Researcher: An arginine stands out from a helix of our target, near a patch of hydrophobic side chains. The protein is the preprotein translocase subunit SecB from Faecalicatena contorta, and the design is a helical minibinder.

Target: MGMHLQEYRVTGLTLINEADTSDNNQIKLTYQYKIFDNTASNCKIEAAVILAFSEEEKQDDKSFFVKIVMTGVFSHEDLDEDTLRKHGAKELLPLLRSHIATAMASIGMDSVIIPITRISEFNGSW

Starting binder: SYSPEEYERTKEEMLASVRAKAKTPDEVNDAVNDFMREKGDYSADMIAVGLEVMEEVMFEIMDANQ

Modelled complex:
Amino acid sequence: MGMHLQEYRVTGLTLINEADTSDNNQIKLTYQYKIFDNTASNCKIEAAVILAFSEEEKQDDKSFFVKIVMTGVFSHEDLDEDTLRKHGAKELLPLLRSHIATAMASIGMDSVIIPITRISEFNGSW
Amino acid sequence: SYSPEEYERTKEEMLASVRAKAKTPDEVNDAVNDFMREKGDYSADMIAVGLEVMEEVMFEIMDANQ
């Protein structure tokens, strides 16, 4: 594969944990990515993991919100957009995963803090 | 945090559940979130497993549809 990660950065980090654990039982996990500045030889891929209460998706003032954004700069040899998306996501996901572990530990999140919830919708991140 | 054995066991269980339920990208996301809800586990380790499974099954579906 003629595609290489040149550098990456965490470009966004939002951690809000003000939830009363009895108020909202539904958590929605979203994984998103976007391709930017795509030329014949370079592109950027932004990958994000979002955890939020599904009831609060449209609210400005969220009681629980975790968003981690990572941007990777890639070189490539005139690859099509679908190939760039797939390969870039594979390169960034392990890096995002390591940052998730750190972020969740920072706000004291574990299985006993978040009650069982009912997942109500897909948020369309694929 | 999960031991390595717990992580791999959880991943295999989620893969089996998601593969059995999901035929489309939307259904993959729903199935992963259903598994997390049924287990009552939103720890960093469970979320990491969820992301791996979403990626793995999503790309399987994309490859099968080419």
């Amino acid at each position: 594969m003629g595609m290489h990660l040149q550098e990456y950065r965490v470009t966004g980090l939002t951690l809000i944990n003000e939830a009363d654990t009895s108020d909202n039982n539904q958590i929605k996990l979203t994984y998103q990515y976007k391709i930017f500045d795509n030329t014949a030889s370079n592109c950027k891929i932004e990958a994000a993991v979002i955890l939020a209460f599904s009831e609060e998706e449209k609210q400005d003032d969220k009681s629980f919100f975790v968003k981690i954004v990572m941007t990777g700069v890639f070189s490539h040899e005139d690859l099509d957009e679908d190939t760039l998306r797939k390969h870039g996501a594979k390169e960034l996901l392990p890096l995002l995963r390591s940052h998730i572990a750190t972020a969740m530990a920072s706000i004291g999140m574990d299985s006993v803090i978040i009650p069982i919830t009912r997942i109500s919708e897909f948020n369309g991140s694929w | 945090s999960y031991s390595p054995e717990e992580y791999e066991r959880t991943k295999e269980e989620m893969l089996a559940s998601v593969r059995a339920k999901a035929k489309t990208p939307d259904e993959v996301n729903d199935a992963v979130n259903d598994f997390m809800r049924e287990k009552g586990d939103y720890s960093a380790d469970m979320i990491a497993v969820g992301l791996e499974v979403m990626e793995e099954v999503m790309f399987e579906i994309m490859d099968a549809n080419q």

Modeller: All structures and outcomes here are computed, so even a believable effect on binding remains unmeasured. Every replacement is in the binder, and each variant is compared with the baseline, the best design up to that point.

Researcher: What happens with asparagine 29 to tyrosine? The asparagine rests against the target's Phe122.

Modeller: It is predicted to be neutral, so the baseline stays. The tyrosine keeps that contact and, in a shifted pose, hydrogen bonds to the backbone of target Tyr31, with no evident net gain.

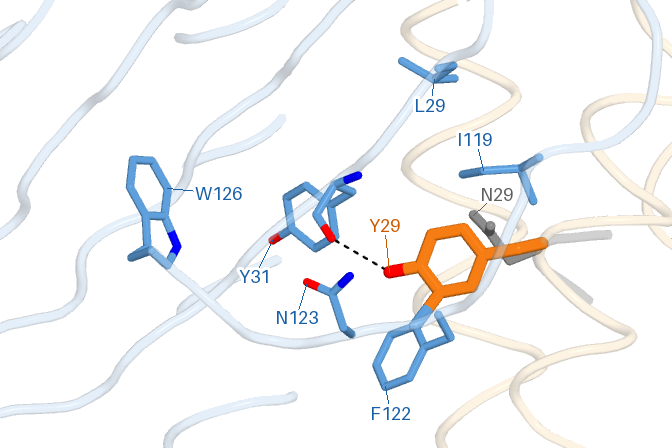
Asparagine 29 to tyrosine near target Tyr31 and Phe122, with the old side chain gray, the new one orange and target residues blue. Only one of the repeated predictions is pictured each time, with dashes for its possible hydrogen bonds; the text counts only contacts that most of the models share.

Researcher: And glutamate 55 to glutamine? In the third helix, the glutamate only grazes the target's Ala89, Lys90, Leu93 and Trp126.

Modeller: Predicted binding is stronger, and this becomes the baseline. Gln55 settles against target Ala89, while a shift brings binder Met36 and Ile47 onto target Leu29. A neutral amide may be easier than a charge to tuck against this partly hydrophobic surface.

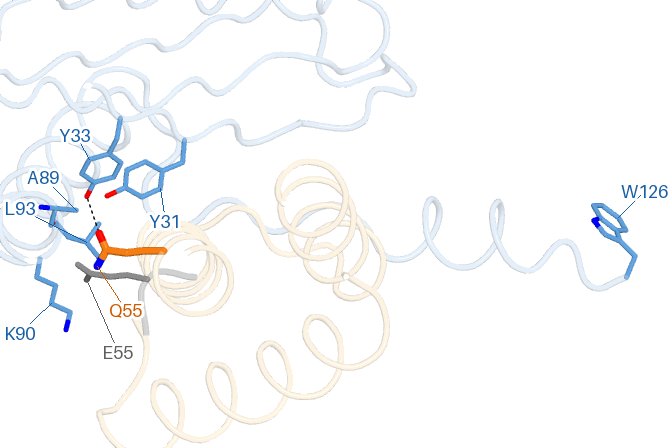
Glutamate 55 to glutamine, with target Ala89, Lys90 and Leu93.

Researcher: Take proline 25 to glutamate together with glycine 50 to alanine. The proline has no steady target contact, and the glycine brushes target Leu29.

Modeller: The pair is computed to be favorable, and both are carried forward. Contacts hardly change. Alanine may steady the third helix, since it favors helices more than glycine does, but neither replacement can be credited alone.

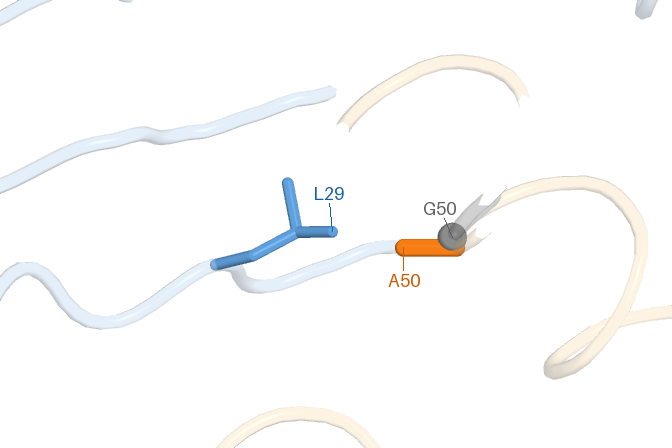
Glycine 50 to alanine, beside target Leu29.

Researcher: What about glutamate 52 to lysine? The glutamate lies against target Leu93 and forms a salt bridge with target Arg97.

Modeller: That is predicted to destabilize the complex greatly. The pose moves and Lys52 finds no lasting partner. The likely cause is trading an attraction to the arginine for a repulsion.

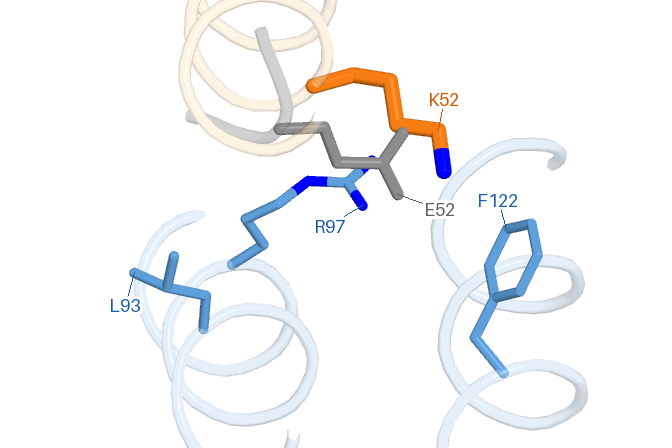
Glutamate 52 to lysine, with target Leu93 and Arg97.

Researcher: How does isoleucine 47 to valine fare? The isoleucine touches the target's Leu29, Leu51, Ile100 and Met104.

Modeller: Predicted binding is essentially unchanged, and isoleucine stays. In an adjusted pose, valine still reaches the target's Leu29 and Met104, which suggests that a smaller hydrophobic side chain suffices here.

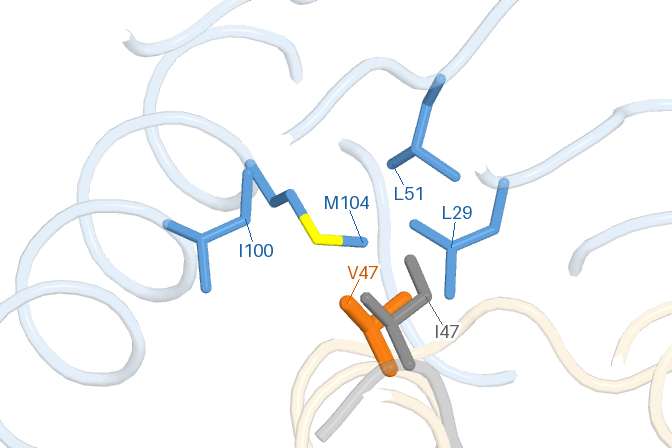
Isoleucine 47 to valine, among target Leu29, Leu51, Ile100 and Met104.

Researcher: And alanine 50 to glutamate, where the alanine just skims target Leu29?

Modeller: It is predicted to be strongly deleterious. No reliable pose emerges, so its contacts are uncertain. A longer, charged side chain may be hard to accommodate beside the leucine.

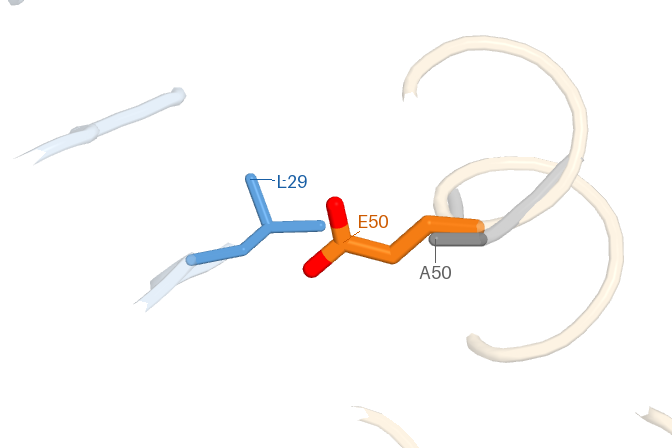
Alanine 50 to glutamate near target Leu29, with the variant superimposed on the earlier design's pose.

Researcher: Consider glutamate 6 to arginine with glutamine 55 to glutamate. Glu6 has no steady target contact. Gln55 sits against the target's Ala89 and Lys90 and hydrogen bonds to that lysine's backbone.

Modeller: Predicted binding is weaker. Arg6 gains no partner. Glu55 moves to the target's Leu93 and Pro94 and forms a salt bridge with Arg97, while binder Met36 and Ala44 lose hydrophobic contacts. This fits the earlier preference for glutamine, although Arg6 could contribute.

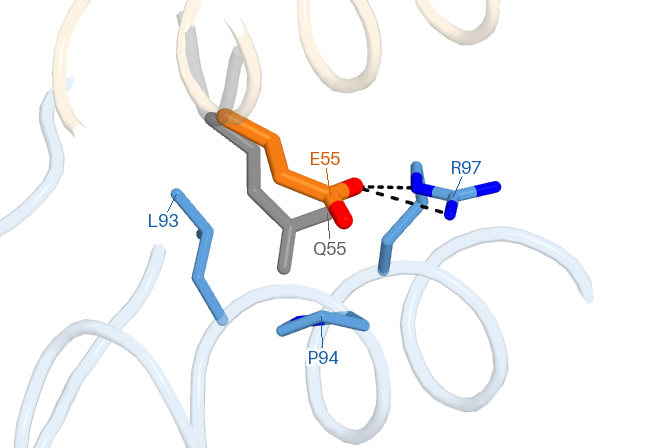
Glutamine 55 to glutamate near target Leu93, Pro94 and Arg97, with the old binder superimposed on the new pose.

Researcher: What of asparagine 33 to threonine, in the second helix? The asparagine contacts the target's Lys28 and Leu29 and hydrogen bonds to the leucine's backbone.

Modeller: This one is computed to be unfavorable. Threonine keeps the hydrogen bond and the lysine contact but no longer packs against the leucine. Its shorter, branched side chain probably fits this strand less well.

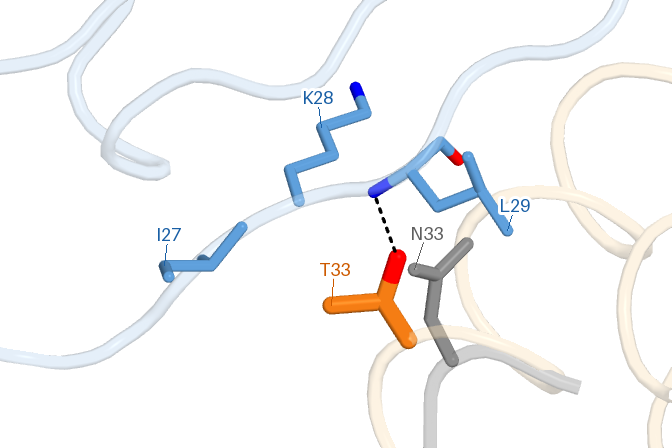
Asparagine 33 to threonine, with target Ile27, Lys28 and Leu29.

Researcher: Suppose we make alanine 50 to valine, again at that light contact with target Leu29.

Modeller: Predicted binding is much weaker. Valine does press against the leucine, but binder Asn33 and Met36 lose their packing on it. Taken with the glutamate result, this suggests little room for anything larger than alanine.

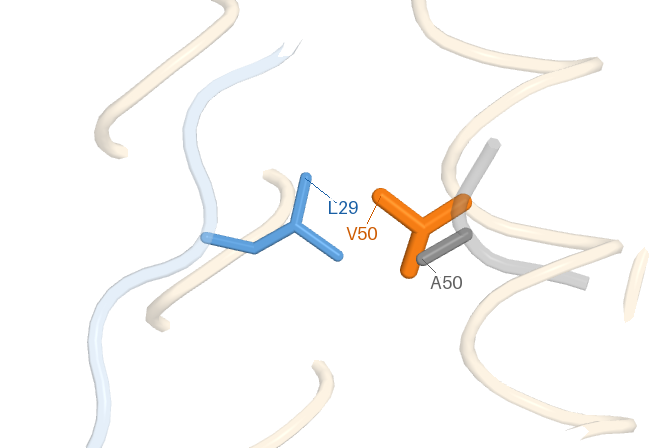
Alanine 50 to valine, beside target Leu29.

Researcher: And leucine 51 to methionine? The binder's leucine nestles among the target's Leu29, Tyr31, Val49 and Leu93.

Modeller: The replacement is predicted to be deleterious. Methionine extends to the target's Leu96 and Ile100 but gives up Leu29. The branched leucine may fill this pocket better than a longer, more flexible chain.

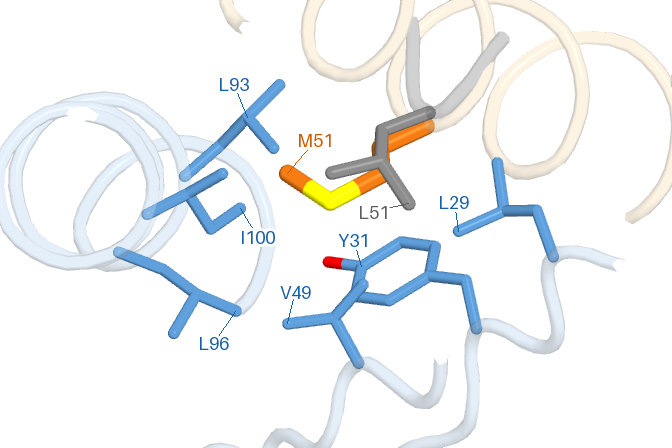
Leucine 51 to methionine, among target Leu29, Tyr31, Val49, Leu93, Leu96 and Ile100.

Researcher: How about glutamate 6 to leucine with glutamine 55 to tyrosine? Glu6 is free of the target, while Gln55 has its contacts with target Ala89 and Lys90.

Modeller: Together they are predicted to destabilize the complex severely. Leu6 has no steady partner. Tyr55 touches the target's Ala89, Lys90 and Leu93 and hydrogen bonds to the backbone of Lys86, but binder Met54 and Phe59 lose contacts as the pose shifts. The ring may be too bulky, though its effect cannot be separated from the leucine's.

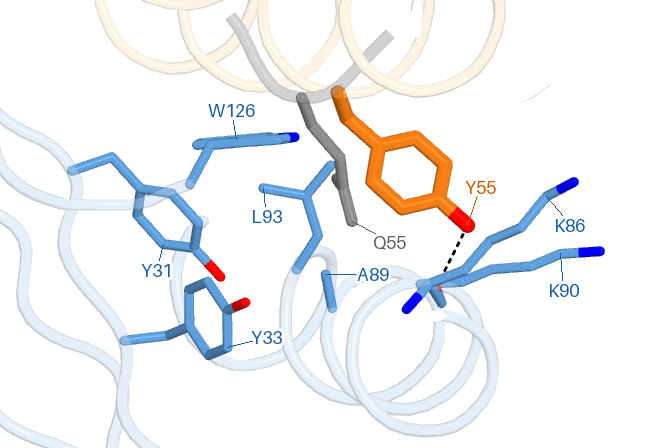
Glutamine 55 to tyrosine, with target Lys86, Ala89, Lys90 and Leu93.

Researcher: What does alanine 48 to aspartate do? The alanine lies against target Arg97.

Modeller: It is predicted to be highly beneficial and becomes the baseline. Asp48 keeps the contact and adds a salt bridge, so it and binder Glu52, a helical turn apart, both engage the arginine. That charge pairing probably drives the gain. The pose also shifts, letting binder Asn29 hydrogen bond to the backbone of target Tyr31, while binder Ala44 leaves target Ala101 and Met104.

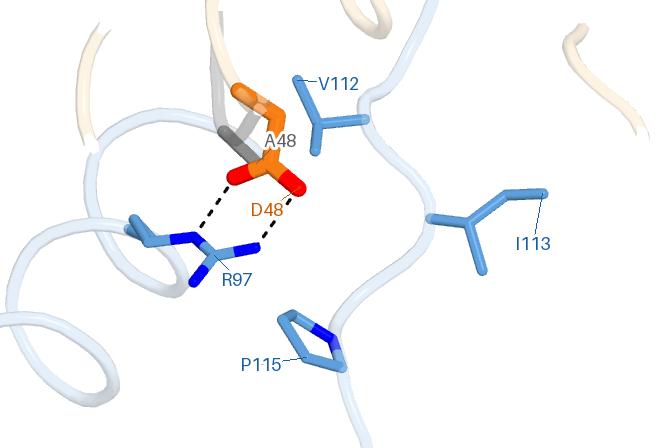
Alanine 48 to aspartate, with target Arg97, Val112, Ile113 and Pro115.

Researcher: And tyrosine 7 to lysine, in the first helix? The tyrosine makes only glancing contact with target Arg97.

Modeller: Predicted binding is far weaker. Lys7 has no steady target contact, and in the altered pose binder Asn29 and Gln55 lose their hydrogen bonds to target Tyr31. The tyrosine may support the binder's fold, or a positive charge may be unwelcome near the arginine.

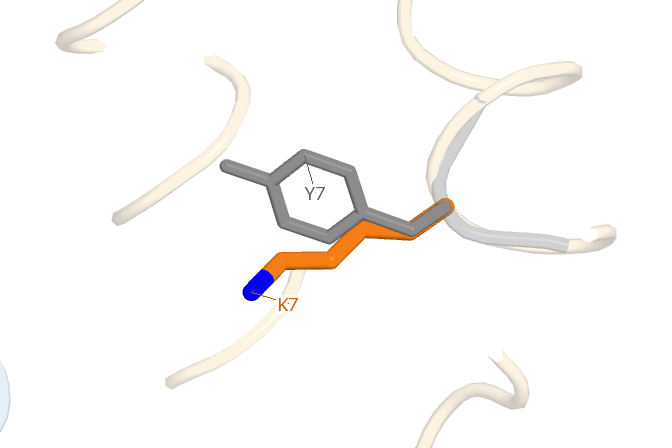
Tyrosine 7 to lysine, with the old binder superimposed on the new pose and no target residue close enough to show.

Researcher: Take leucine 15 to lysine with lysine 21 to glutamate. Both are in the first helix, without steady target contacts.

Modeller: The pair is computed to be neutral and is not kept. Neither new side chain engages the target, which fits the lack of change.

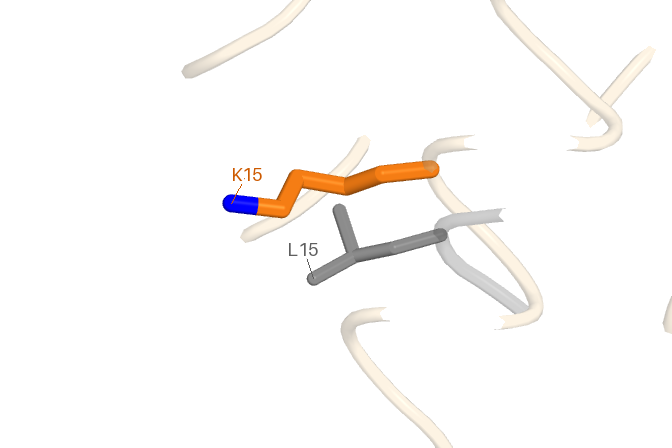
Leucine 15 to lysine, with no target residue close enough to show.

Researcher: What about aspartate 63 to tyrosine? Near the end of the third helix, the aspartate forms a salt bridge with target Lys86.

Modeller: That is computed to be very unfavorable. The tyrosine merely brushes target Met1, and binder Asn29 and Met54 lose contact with target Tyr31 as the pose changes. The salt bridge probably helps anchor this end of the helix.

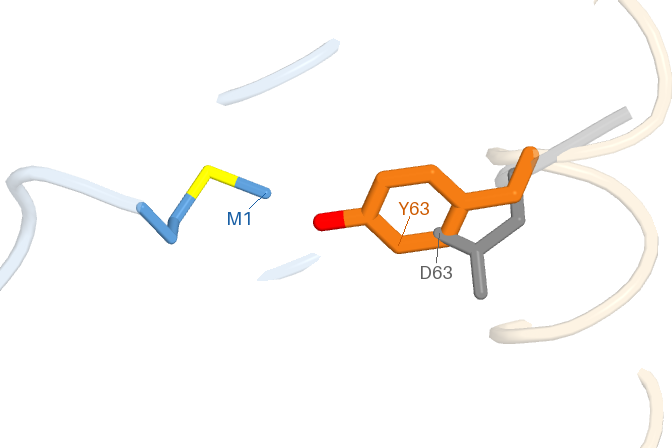
Aspartate 63 to tyrosine near target Met1, with the old binder superimposed on the new pose.

Researcher: And threonine 24 to lysine? The threonine is in the loop before the second helix, with no steady target contact.

Modeller: It is predicted to be markedly deleterious. Lys24 finds no partner, but the binder shifts and its Gln55 lets go of the target's Tyr31 and Ala89. Threonine often caps the start of a helix, so the cause may lie within the binder.

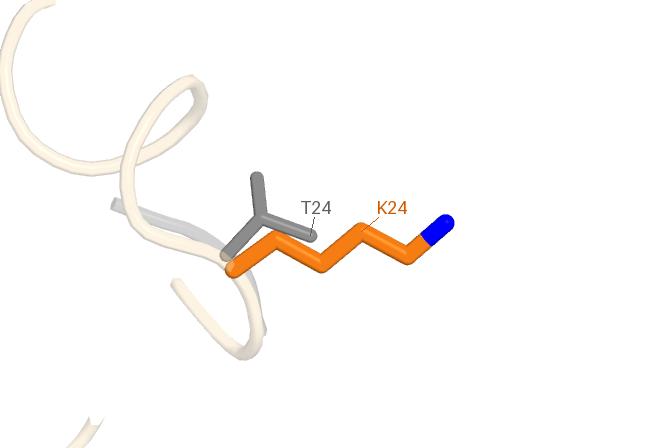
Threonine 24 to lysine, with the old binder superimposed on the new pose and no target residue nearby.

Researcher: How does threonine 10 to isoleucine fare? This first-helix threonine also lacks a steady target contact.

Modeller: Predicted binding is much weaker. The pose moves, yet isoleucine does not engage the target either. The contacts offer no explanation.

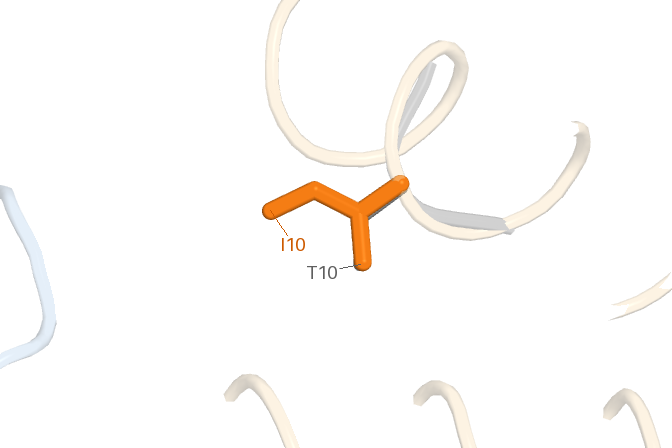
Threonine 10 to isoleucine, with the old binder superimposed on the new pose and no target residue nearby.

Researcher: What of isoleucine 47 to leucine? In the current baseline, the isoleucine rests on target Leu29.

Modeller: The predicted effect is neutral, so isoleucine remains. Leucine contacts the target's Leu51 instead. As with valine, one hydrophobic side chain seems to serve about as well as another.

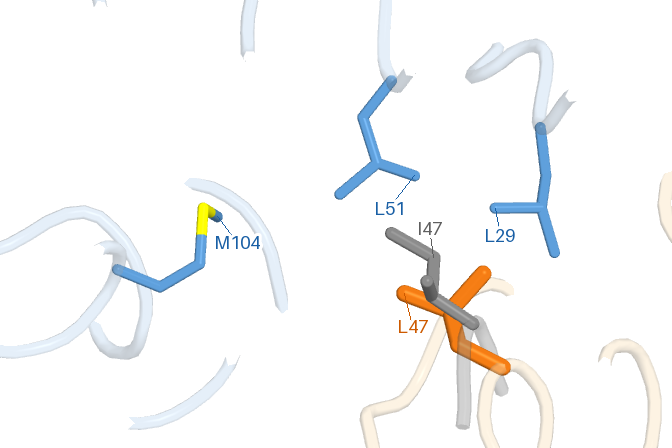
Isoleucine 47 to leucine, with target Leu29, Leu51 and Met104.

Researcher: And tyrosine 42 to phenylalanine with glutamate 52 to aspartate? The loop tyrosine lies against the target's Gln26 and Ile27, and the glutamate has its salt bridge with target Arg97.

Modeller: The combination is predicted to destabilize the complex. Both new residues keep those contacts, but the pose shifts and binder Gln55 loses target Tyr31. The shorter acid may pull the helix out of position, or the missing hydroxyl may matter; this variant cannot distinguish them.

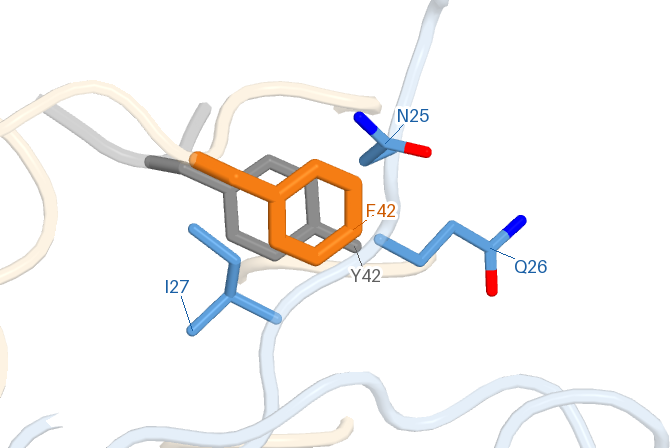
Tyrosine 42 to phenylalanine, with target Asn25, Gln26 and Ile27.

Researcher: Which design comes out best overall?

Modeller: The one combining glutamate 55 to glutamine, proline 25 to glutamate, glycine 50 to alanine and alanine 48 to aspartate. Its predicted binding is far stronger than the starting design's, and its interface is modelled with confidence.

Final binder: SYSPEEYERTKEEMLASVRAKAKTEDEVNDAVNDFMREKGDYSADMIDVALEVMQEVMFEIMDANQ

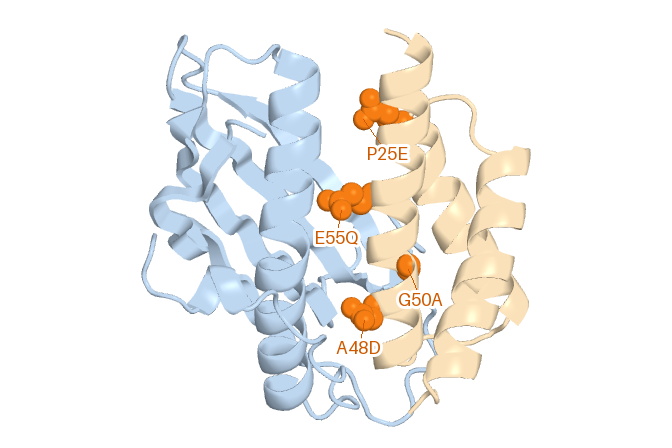
The whole final complex, with the target pale blue, the binder pale orange and side chains that differ from the start as orange spheres.

Researcher: So what does this target want from a binder?

Modeller: The predictions favor acidic side chains facing the target's basic ones: Asp48 and Glu52 at Arg97, and Asp63 at Lys86. Along the same binder helix, they favor leucine at 51, in the pocket formed by target Leu29, Tyr31 and Val49, and a medium-sized hydrophobic residue at 47. Position 50 does best small, and 55 with a neutral glutamine, which hydrogen bonds to target Tyr31 and the backbone of Ala89. Binder Met54, Met58, Phe59 and Met62 extend the packing over target Tyr31 and Tyr33, though no variant tests them.

On the second helix, the predictions prefer asparagine to threonine at 33, against the strand carrying target Leu29. They argue against a positive charge at 52, bulk at 50 and losing the acid at 63. They also favor keeping binder Tyr7, Thr10 and Thr24, where the replacements tried are computed to be costly despite little or no contact with the target.